# Reading a minibinder's interface with an OmpR/PhoB-type domain

The target, from a Betaproteobacteria OmpR/PhoB-type domain-containing protein: MFTLHKLELAGPSSTVRLTLSEAMLMRAFAEAPEGRLAADRLANIFGLELNTVTKSSLQVRIVRLRKKIYTTGAHGAVIEAIRNVGYQFFEPIEIVKS

The starting 84-residue minibinder: SRMRTIRAGREALRGAQRIYRETARRLAAGESADVVRSRQILQVAAELILAFQDALQTVRETGNVDDLRALVRAFRFFLANLQQ

Predicted complex (target, then binder):
Amino acid sequence: MFTLHKLELAGPSSTVRLTLSEAMLMRAFAEAPEGRLAADRLANIFGLELNTVTKSSLQVRIVRLRKKIYTTGAHGAVIEAIRNVGYQFFEPIEIVKS
Amino acid sequence: SRMRTIRAGREALRGAQRIYRETARRLAAGESADVVRSRQILQVAAELILAFQDALQTVRETGNVDDLRALVRAFRFFLANLQQ
């Protein structure tokens, strides 16, 4: 279970501060059916024009985001690439409204 | 192996740095045929460089090579797409 409040992502053991783009992505995952987002949606959130060159940037940003998420105490499959779909987040995310 | 992954990661980091420097040099000299593409290459190379440096530090602190292995794959994908 994860809880997102503004730029703070609370996980199993601790909280990590996210960049604006990372927080927008976590919100999009929370709102997405089955936690699935198409690659072009991720690119839009990151402000990337998606093409053959910039596809690697998505991969890099997901690796770095996954590392941040692991610092909260999470482990295992939290974000994975899904062939022909995009990316999926596998844990519940609660959005804190303020 | 762990050591093979570390060697591959260091080689990929040097490759990303070379791509960055060469792309930046051509762009500054007015030798780029596609300025938008060249700037995108610089952006991706810079992200890879920073991510590799962080992943190598994680290996030093914890021994975990998972991030480094994933970044090597991302770099190889990047390199392959530059040749199109």

The site runs from a loop bearing target Glu49, Asn51 and Thr52 into a helical stretch. There the target offers nonpolar Val53, Val60 and Val63, polar Ser56, Ser57 and Gln59, and positively charged Arg61, Arg64 and Lys67. The binder meets them with helices 2 and 3. Below, residues belong to the binder unless marked as the target's.

Every structure and every effect on binding here is computed, not measured.

## The faces of helices 2 and 3

Problem 1. What does E47D/L48F/D67S/N81I do to the starting design?

Solution. E47D/L48F/D67S/N81I is predicted to impair binding greatly. Originally, Glu47 hydrogen-bonds to target Ser57 and pairs with target Arg61, while Leu48, Asp67 and Asn81 touch target Val60, Val63 and Thr52, respectively. The variant cannot be placed reliably, and no single change can be blamed. The start remains the current lead.

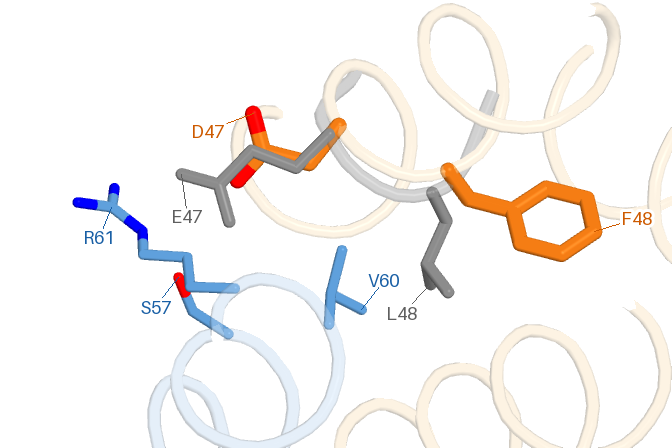
E47D/L48F overlaid on the earlier pose near target Ser57, Val60 and Arg61, with old side chains gray, new ones orange and target residues blue. These views use one predicted model apiece and draw its polar contacts as dashes; a bond that most other predictions lack is treated as absent in the text.

Problem 2. How does D67E, on helix 3, fare?

Solution. D67E is predicted to improve binding greatly and becomes the current lead. Asp67 rests against target Val63, whereas Glu67 lies along target Lys67 and forms a salt bridge with it. The extra methylene probably carries the negative charge from a nonpolar neighbor to a complementary one.

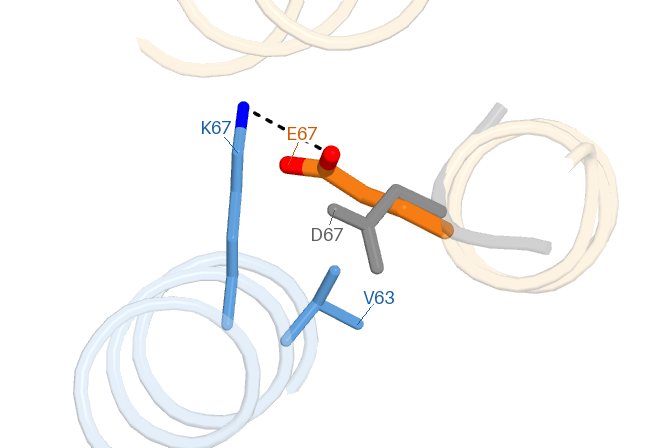
D67E beside target Val63 and Lys67.

Problem 3. What follows when F77D swaps a ring for an acid on helix 3?

Solution. F77D is predicted to improve binding and is carried forward. Phe77 leans on target Lys55 and Gln59; Asp77 instead hydrogen-bonds to that glutamine. A polar side chain may better suit these polar neighbors.

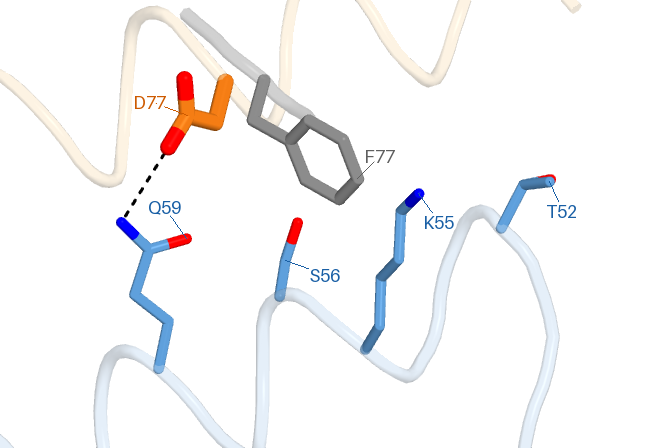
F77D with target Lys55, Ser56 and Gln59.

Problem 4. Does Q84N, in the terminal loop, matter?

Solution. Q84N leaves predicted binding about the same and is not kept. Gln84 only grazes target Thr52, and the shorter Asn84 has no lasting contact, so there was probably little to lose.

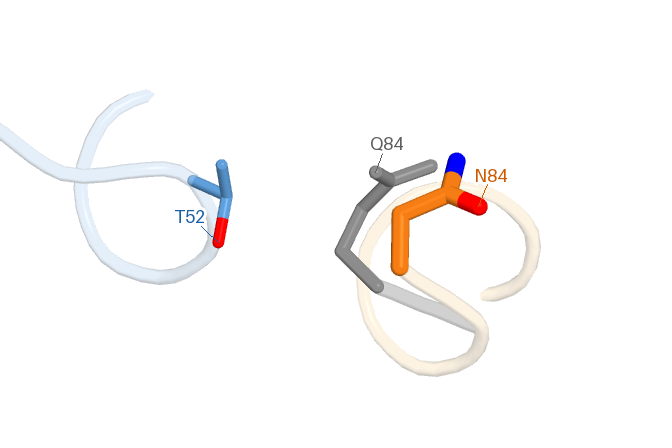
Q84N near target Thr52.

## Around target Val53 and Ser57

Problem 5. What is the effect of V44K, on helix 2?

Solution. V44K is predicted to impair binding severely and is dropped. Val44 nestles against target Val53 and Ser56, while the lysine variant yields no dependable complex. A long, charged chain is probably hard to accommodate in this close contact.

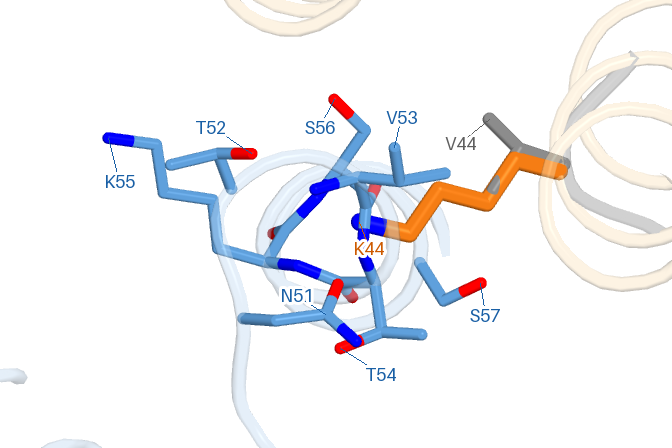
V44K overlaid on the earlier pose near target Val53, Ser56 and Ser57.

Problem 6. How does R37N/E47Q/A74R/L82K, spanning both helices, compare with the current lead?

Solution. R37N/E47Q/A74R/L82K is predicted to impair binding greatly, so the lead stands. In the lead, Arg37 contacts target Val53, Leu82 brushes it, Ala74 meets target Gln59, and Glu47 engages target Ser57 and Arg61. The variant's placement is uncertain. Neutral Gln47 cannot form a salt bridge, and Arg74 adds bulk, but this round isolates neither effect.

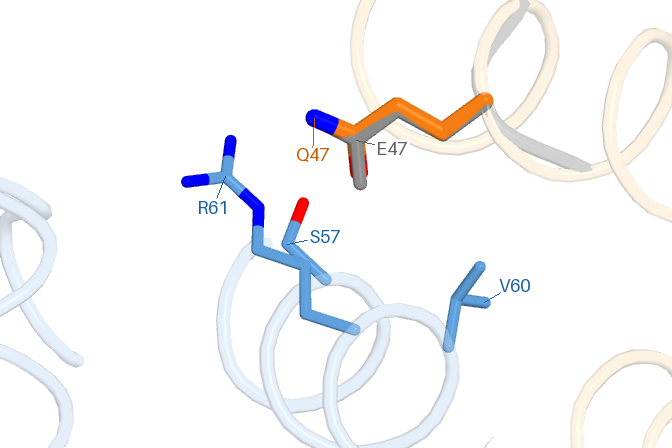
E47Q overlaid on the earlier pose near target Ser57, Val60 and Arg61.

Problem 7. What happens with V44T, which exchanges a methyl for a hydroxyl?

Solution. V44T is predicted to impair binding, and valine stays. Thr44 still touches target Ser56 and hydrogen-bonds to target Ser57, but loses target Val53. Elsewhere, Leu71 gains contact with target Val60, while Glu47 loses its bond to target Ser57 and Asp54 its salt bridge to target Arg64. The hydroxyl may compete with Glu47 while giving up useful nonpolar contact.

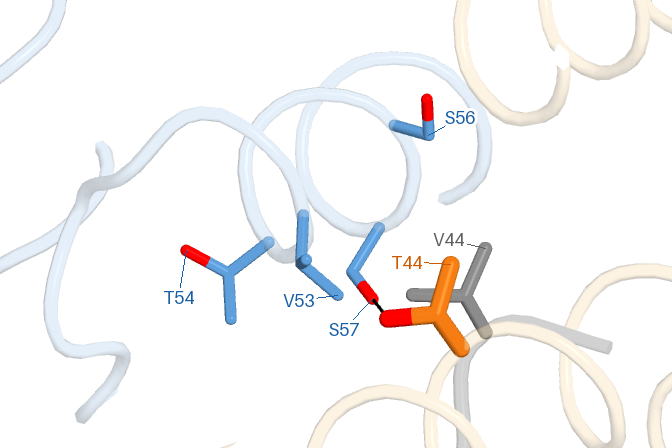
V44T among target Val53, Ser56 and Ser57.

## From target Ser56 to Arg66

Problem 8. What does F78T do on helix 3?

Solution. F78T is predicted to impair binding sharply and is set aside. Both side chains touch target Ser56, and Thr78 even adds a hydrogen bond to it. The contacts do not explain the loss.

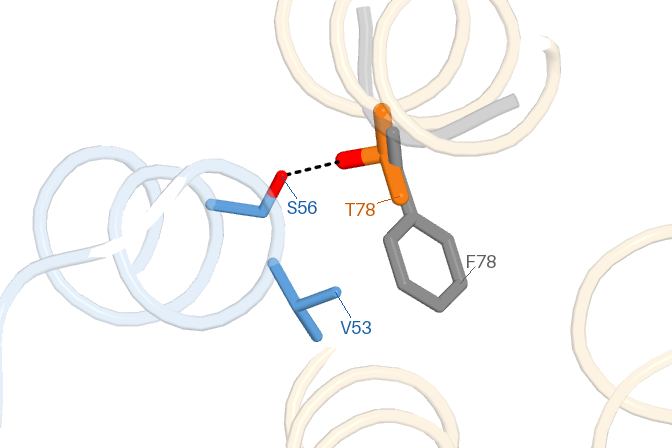
F78T beside target Val53 and Ser56.

Problem 9. And F78Y, at the same position?

Solution. With F78Y, predicted binding is essentially unchanged, so the lead keeps Phe78. Tyrosine preserves the ring and the contact with target Ser56, which may make the two interchangeable. Asn81 gains a hydrogen bond to that serine without evident benefit.

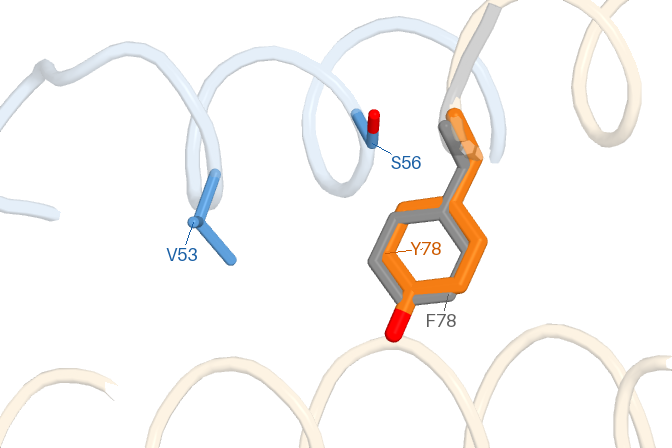
F78Y beside target Val53 and Ser56.

Problem 10. What comes of S38D/L50D/A74V/F78N, two changes on each helix?

Solution. S38D/L50D/A74V/F78N is predicted to improve binding, and all four changes enter the current lead. Leu50 scarcely reaches target Arg64, but Asp50 forms a salt bridge with it. Val74, like alanine, touches target Gln59. Asn78 retains the contact with target Ser56 and hydrogen-bonds to target Gln59, while Asp77 loses its bond there. Position 38 has no stable contact either way.

Elsewhere, Glu47 settles against target Ser57 and Arg61, and Leu71 against target Val60. Val44 parts from target Ser56, and Asn81 loses a hydrogen bond to the backbone of target Thr52. The new charge pair plausibly helps, but the credit belongs to the set.

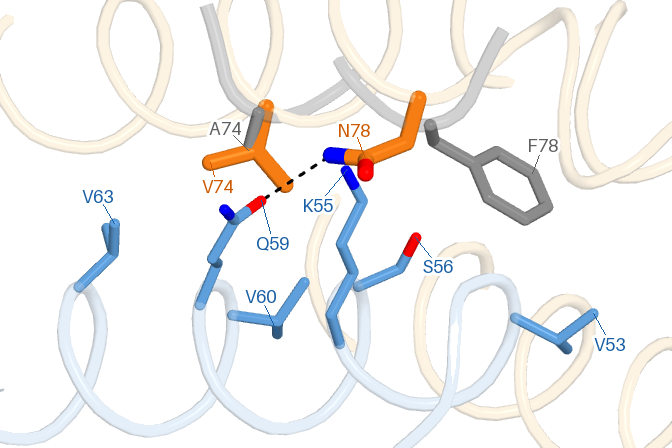
F78N/A74V with target Ser56, Gln59 and Val60.

Problem 11. How does A70D, another acid on helix 3, perform?

Solution. A70D is predicted to leave binding much as it is and is not adopted. Asp70 keeps alanine's contact with target Val63 and adds a salt bridge to target Arg66. The cost of stripping water from the charges may offset their attraction.

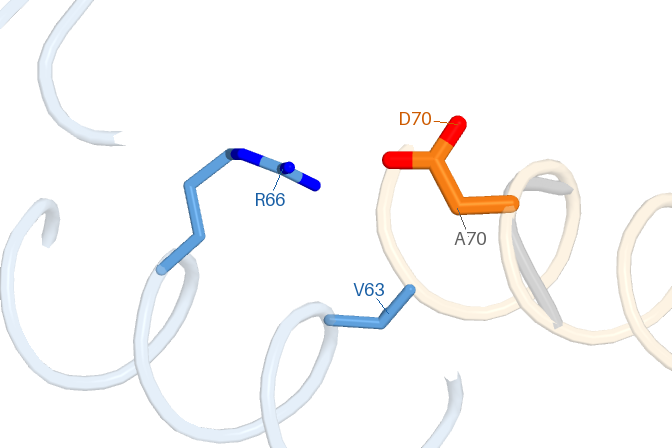
A70D near target Val63 and Arg66.

## Along the target's valines

Problem 12. What does V44K do in the current lead, with its altered contacts?

Solution. V44K is again predicted to impair binding severely and is rejected. Val44 now touches only target Val53, yet lysine still leaves no trustworthy complex. Together with threonine's result, this suggests a need for a compact nonpolar group.

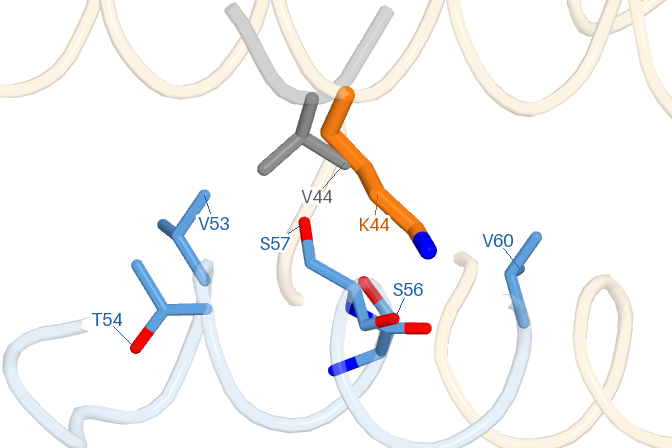
V44K near target Val53, Ser56 and Ser57.

Problem 13. What about I41L, on helix 2?

Solution. I41L makes no appreciable difference to predicted binding, and Ile41 stays. Both isomers lie against target Val53, which seems to accept either shape. Val74 picks up target Ser56, while Leu48 loses target Val60.

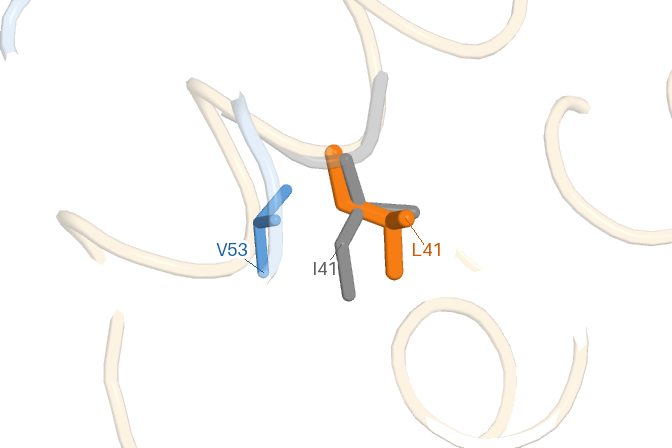
I41L beside target Val53.

Problem 14. How does L71F, on helix 3, turn out?

Solution. L71F is predicted to impair binding greatly, so leucine remains. Leu71 fits against target Val60 and Val63, whereas the variant has no convincing bound arrangement. Phenylalanine is also nonpolar, so its larger, rigid ring is the likely difficulty.

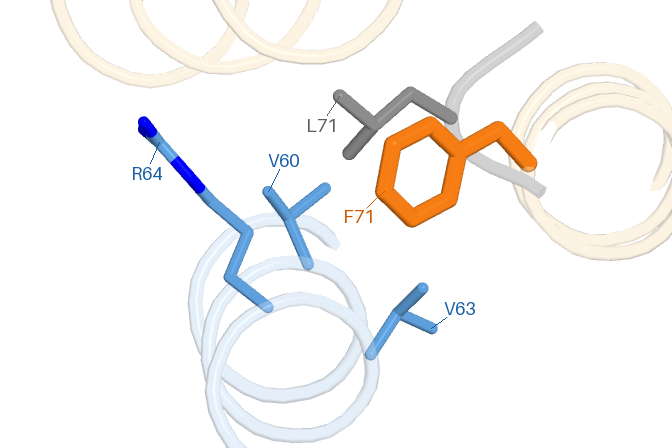
L71F with target Val60, Val63 and Arg64.

Problem 15. What results from E47D/A51L/E67L/V74I, across both helices?

Solution. E47D/A51L/E67L/V74I is predicted to impair binding heavily and is discarded. The shorter Asp47 leaves target Ser57 and Arg61, instead touching target Val60 and pairing with target Arg64. Leu51 adds target Val60 to alanine's contact with target Arg64, and Ile74 stays on target Gln59. Leu67 touches target Lys67 without a salt bridge. Thr58 loses its hydrogen bond to that lysine, though Arg37 gains one to target Thr52. The lost charge pairs may be responsible, but no change is tested alone.

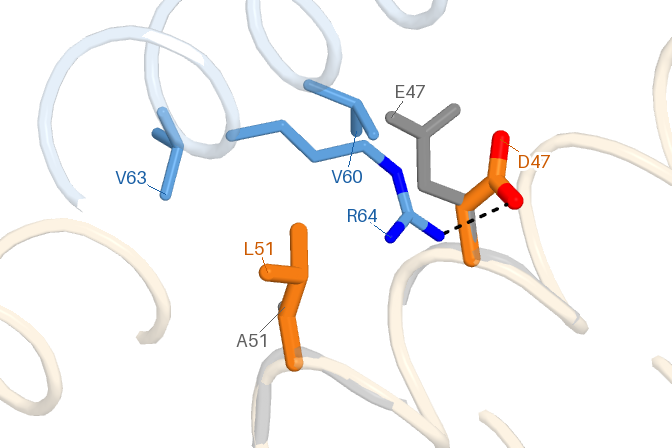
E47D/A51L near target Val60, Val63 and Arg64, with the old binder overlaid on the new pose.

Problem 16. What does V74P do within helix 3?

Solution. V74P is predicted to impair binding and is not retained. Pro74 still meets target Gln59, but Asn78 shifts from target Ser56 to target Lys55, Leu82 reaches target Val53, and Ala51 leaves target Arg64. Proline lacks a backbone amide hydrogen and may distort the helix.

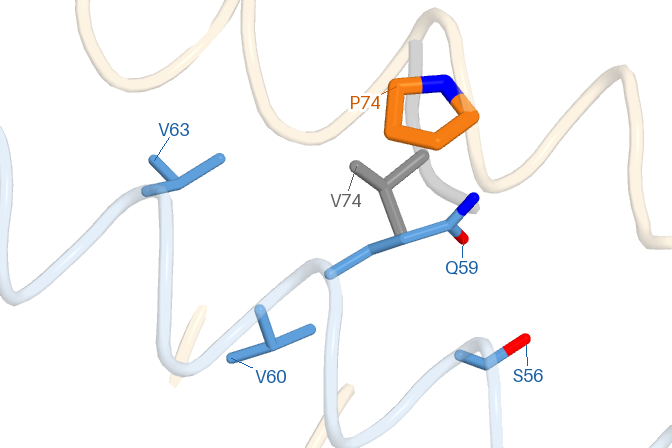
V74P with target Ser56, Gln59 and Val60.

## The whole interface

The best design comes from round 10 and carries S38D/L50D/D67E/A74V/F77D/F78N. Together these changes are predicted to improve binding greatly over the start, with a confidently modelled interface.

Its sequence: SRMRTIRAGREALRGAQRIYRETARRLAAGESADVVRDRQILQVAAELIDAFQDALQTVRETGNVDELRALVRVFRDNLANLQQ

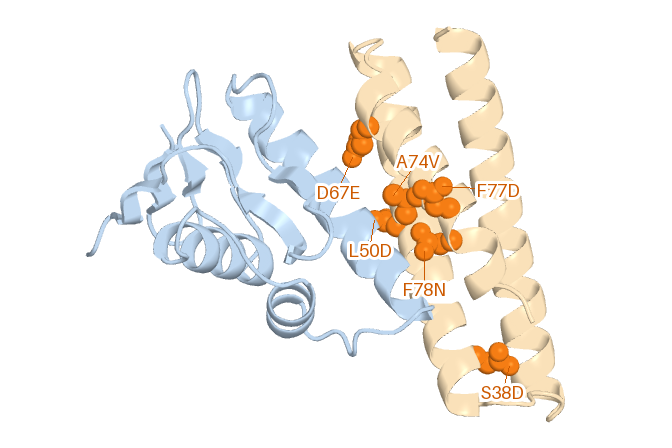
The final complex, with the target pale blue, the binder pale orange and side chains that differ from the start as orange spheres.

The predictions favor acids that reach the target's positive charges: Glu47 for target Arg61, Asp50 and Asp54 for target Arg64, and, most clearly, Glu67 for target Lys67. They also favor fitted aliphatic side chains, with Val44 and isoleucine or leucine at 41 on target Val53, and Leu71 on target Val60 and Val63. Near target Gln59 they prefer Asp77 to phenylalanine, while Val74 and Asn78 are supported only as part of a combination.

They argue against lysine or threonine at 44, phenylalanine at 71, proline at 74 and threonine at 78. Every combination replacing Glu47 also fares poorly. An added hydrogen bond or salt bridge does not by itself ensure better predicted binding.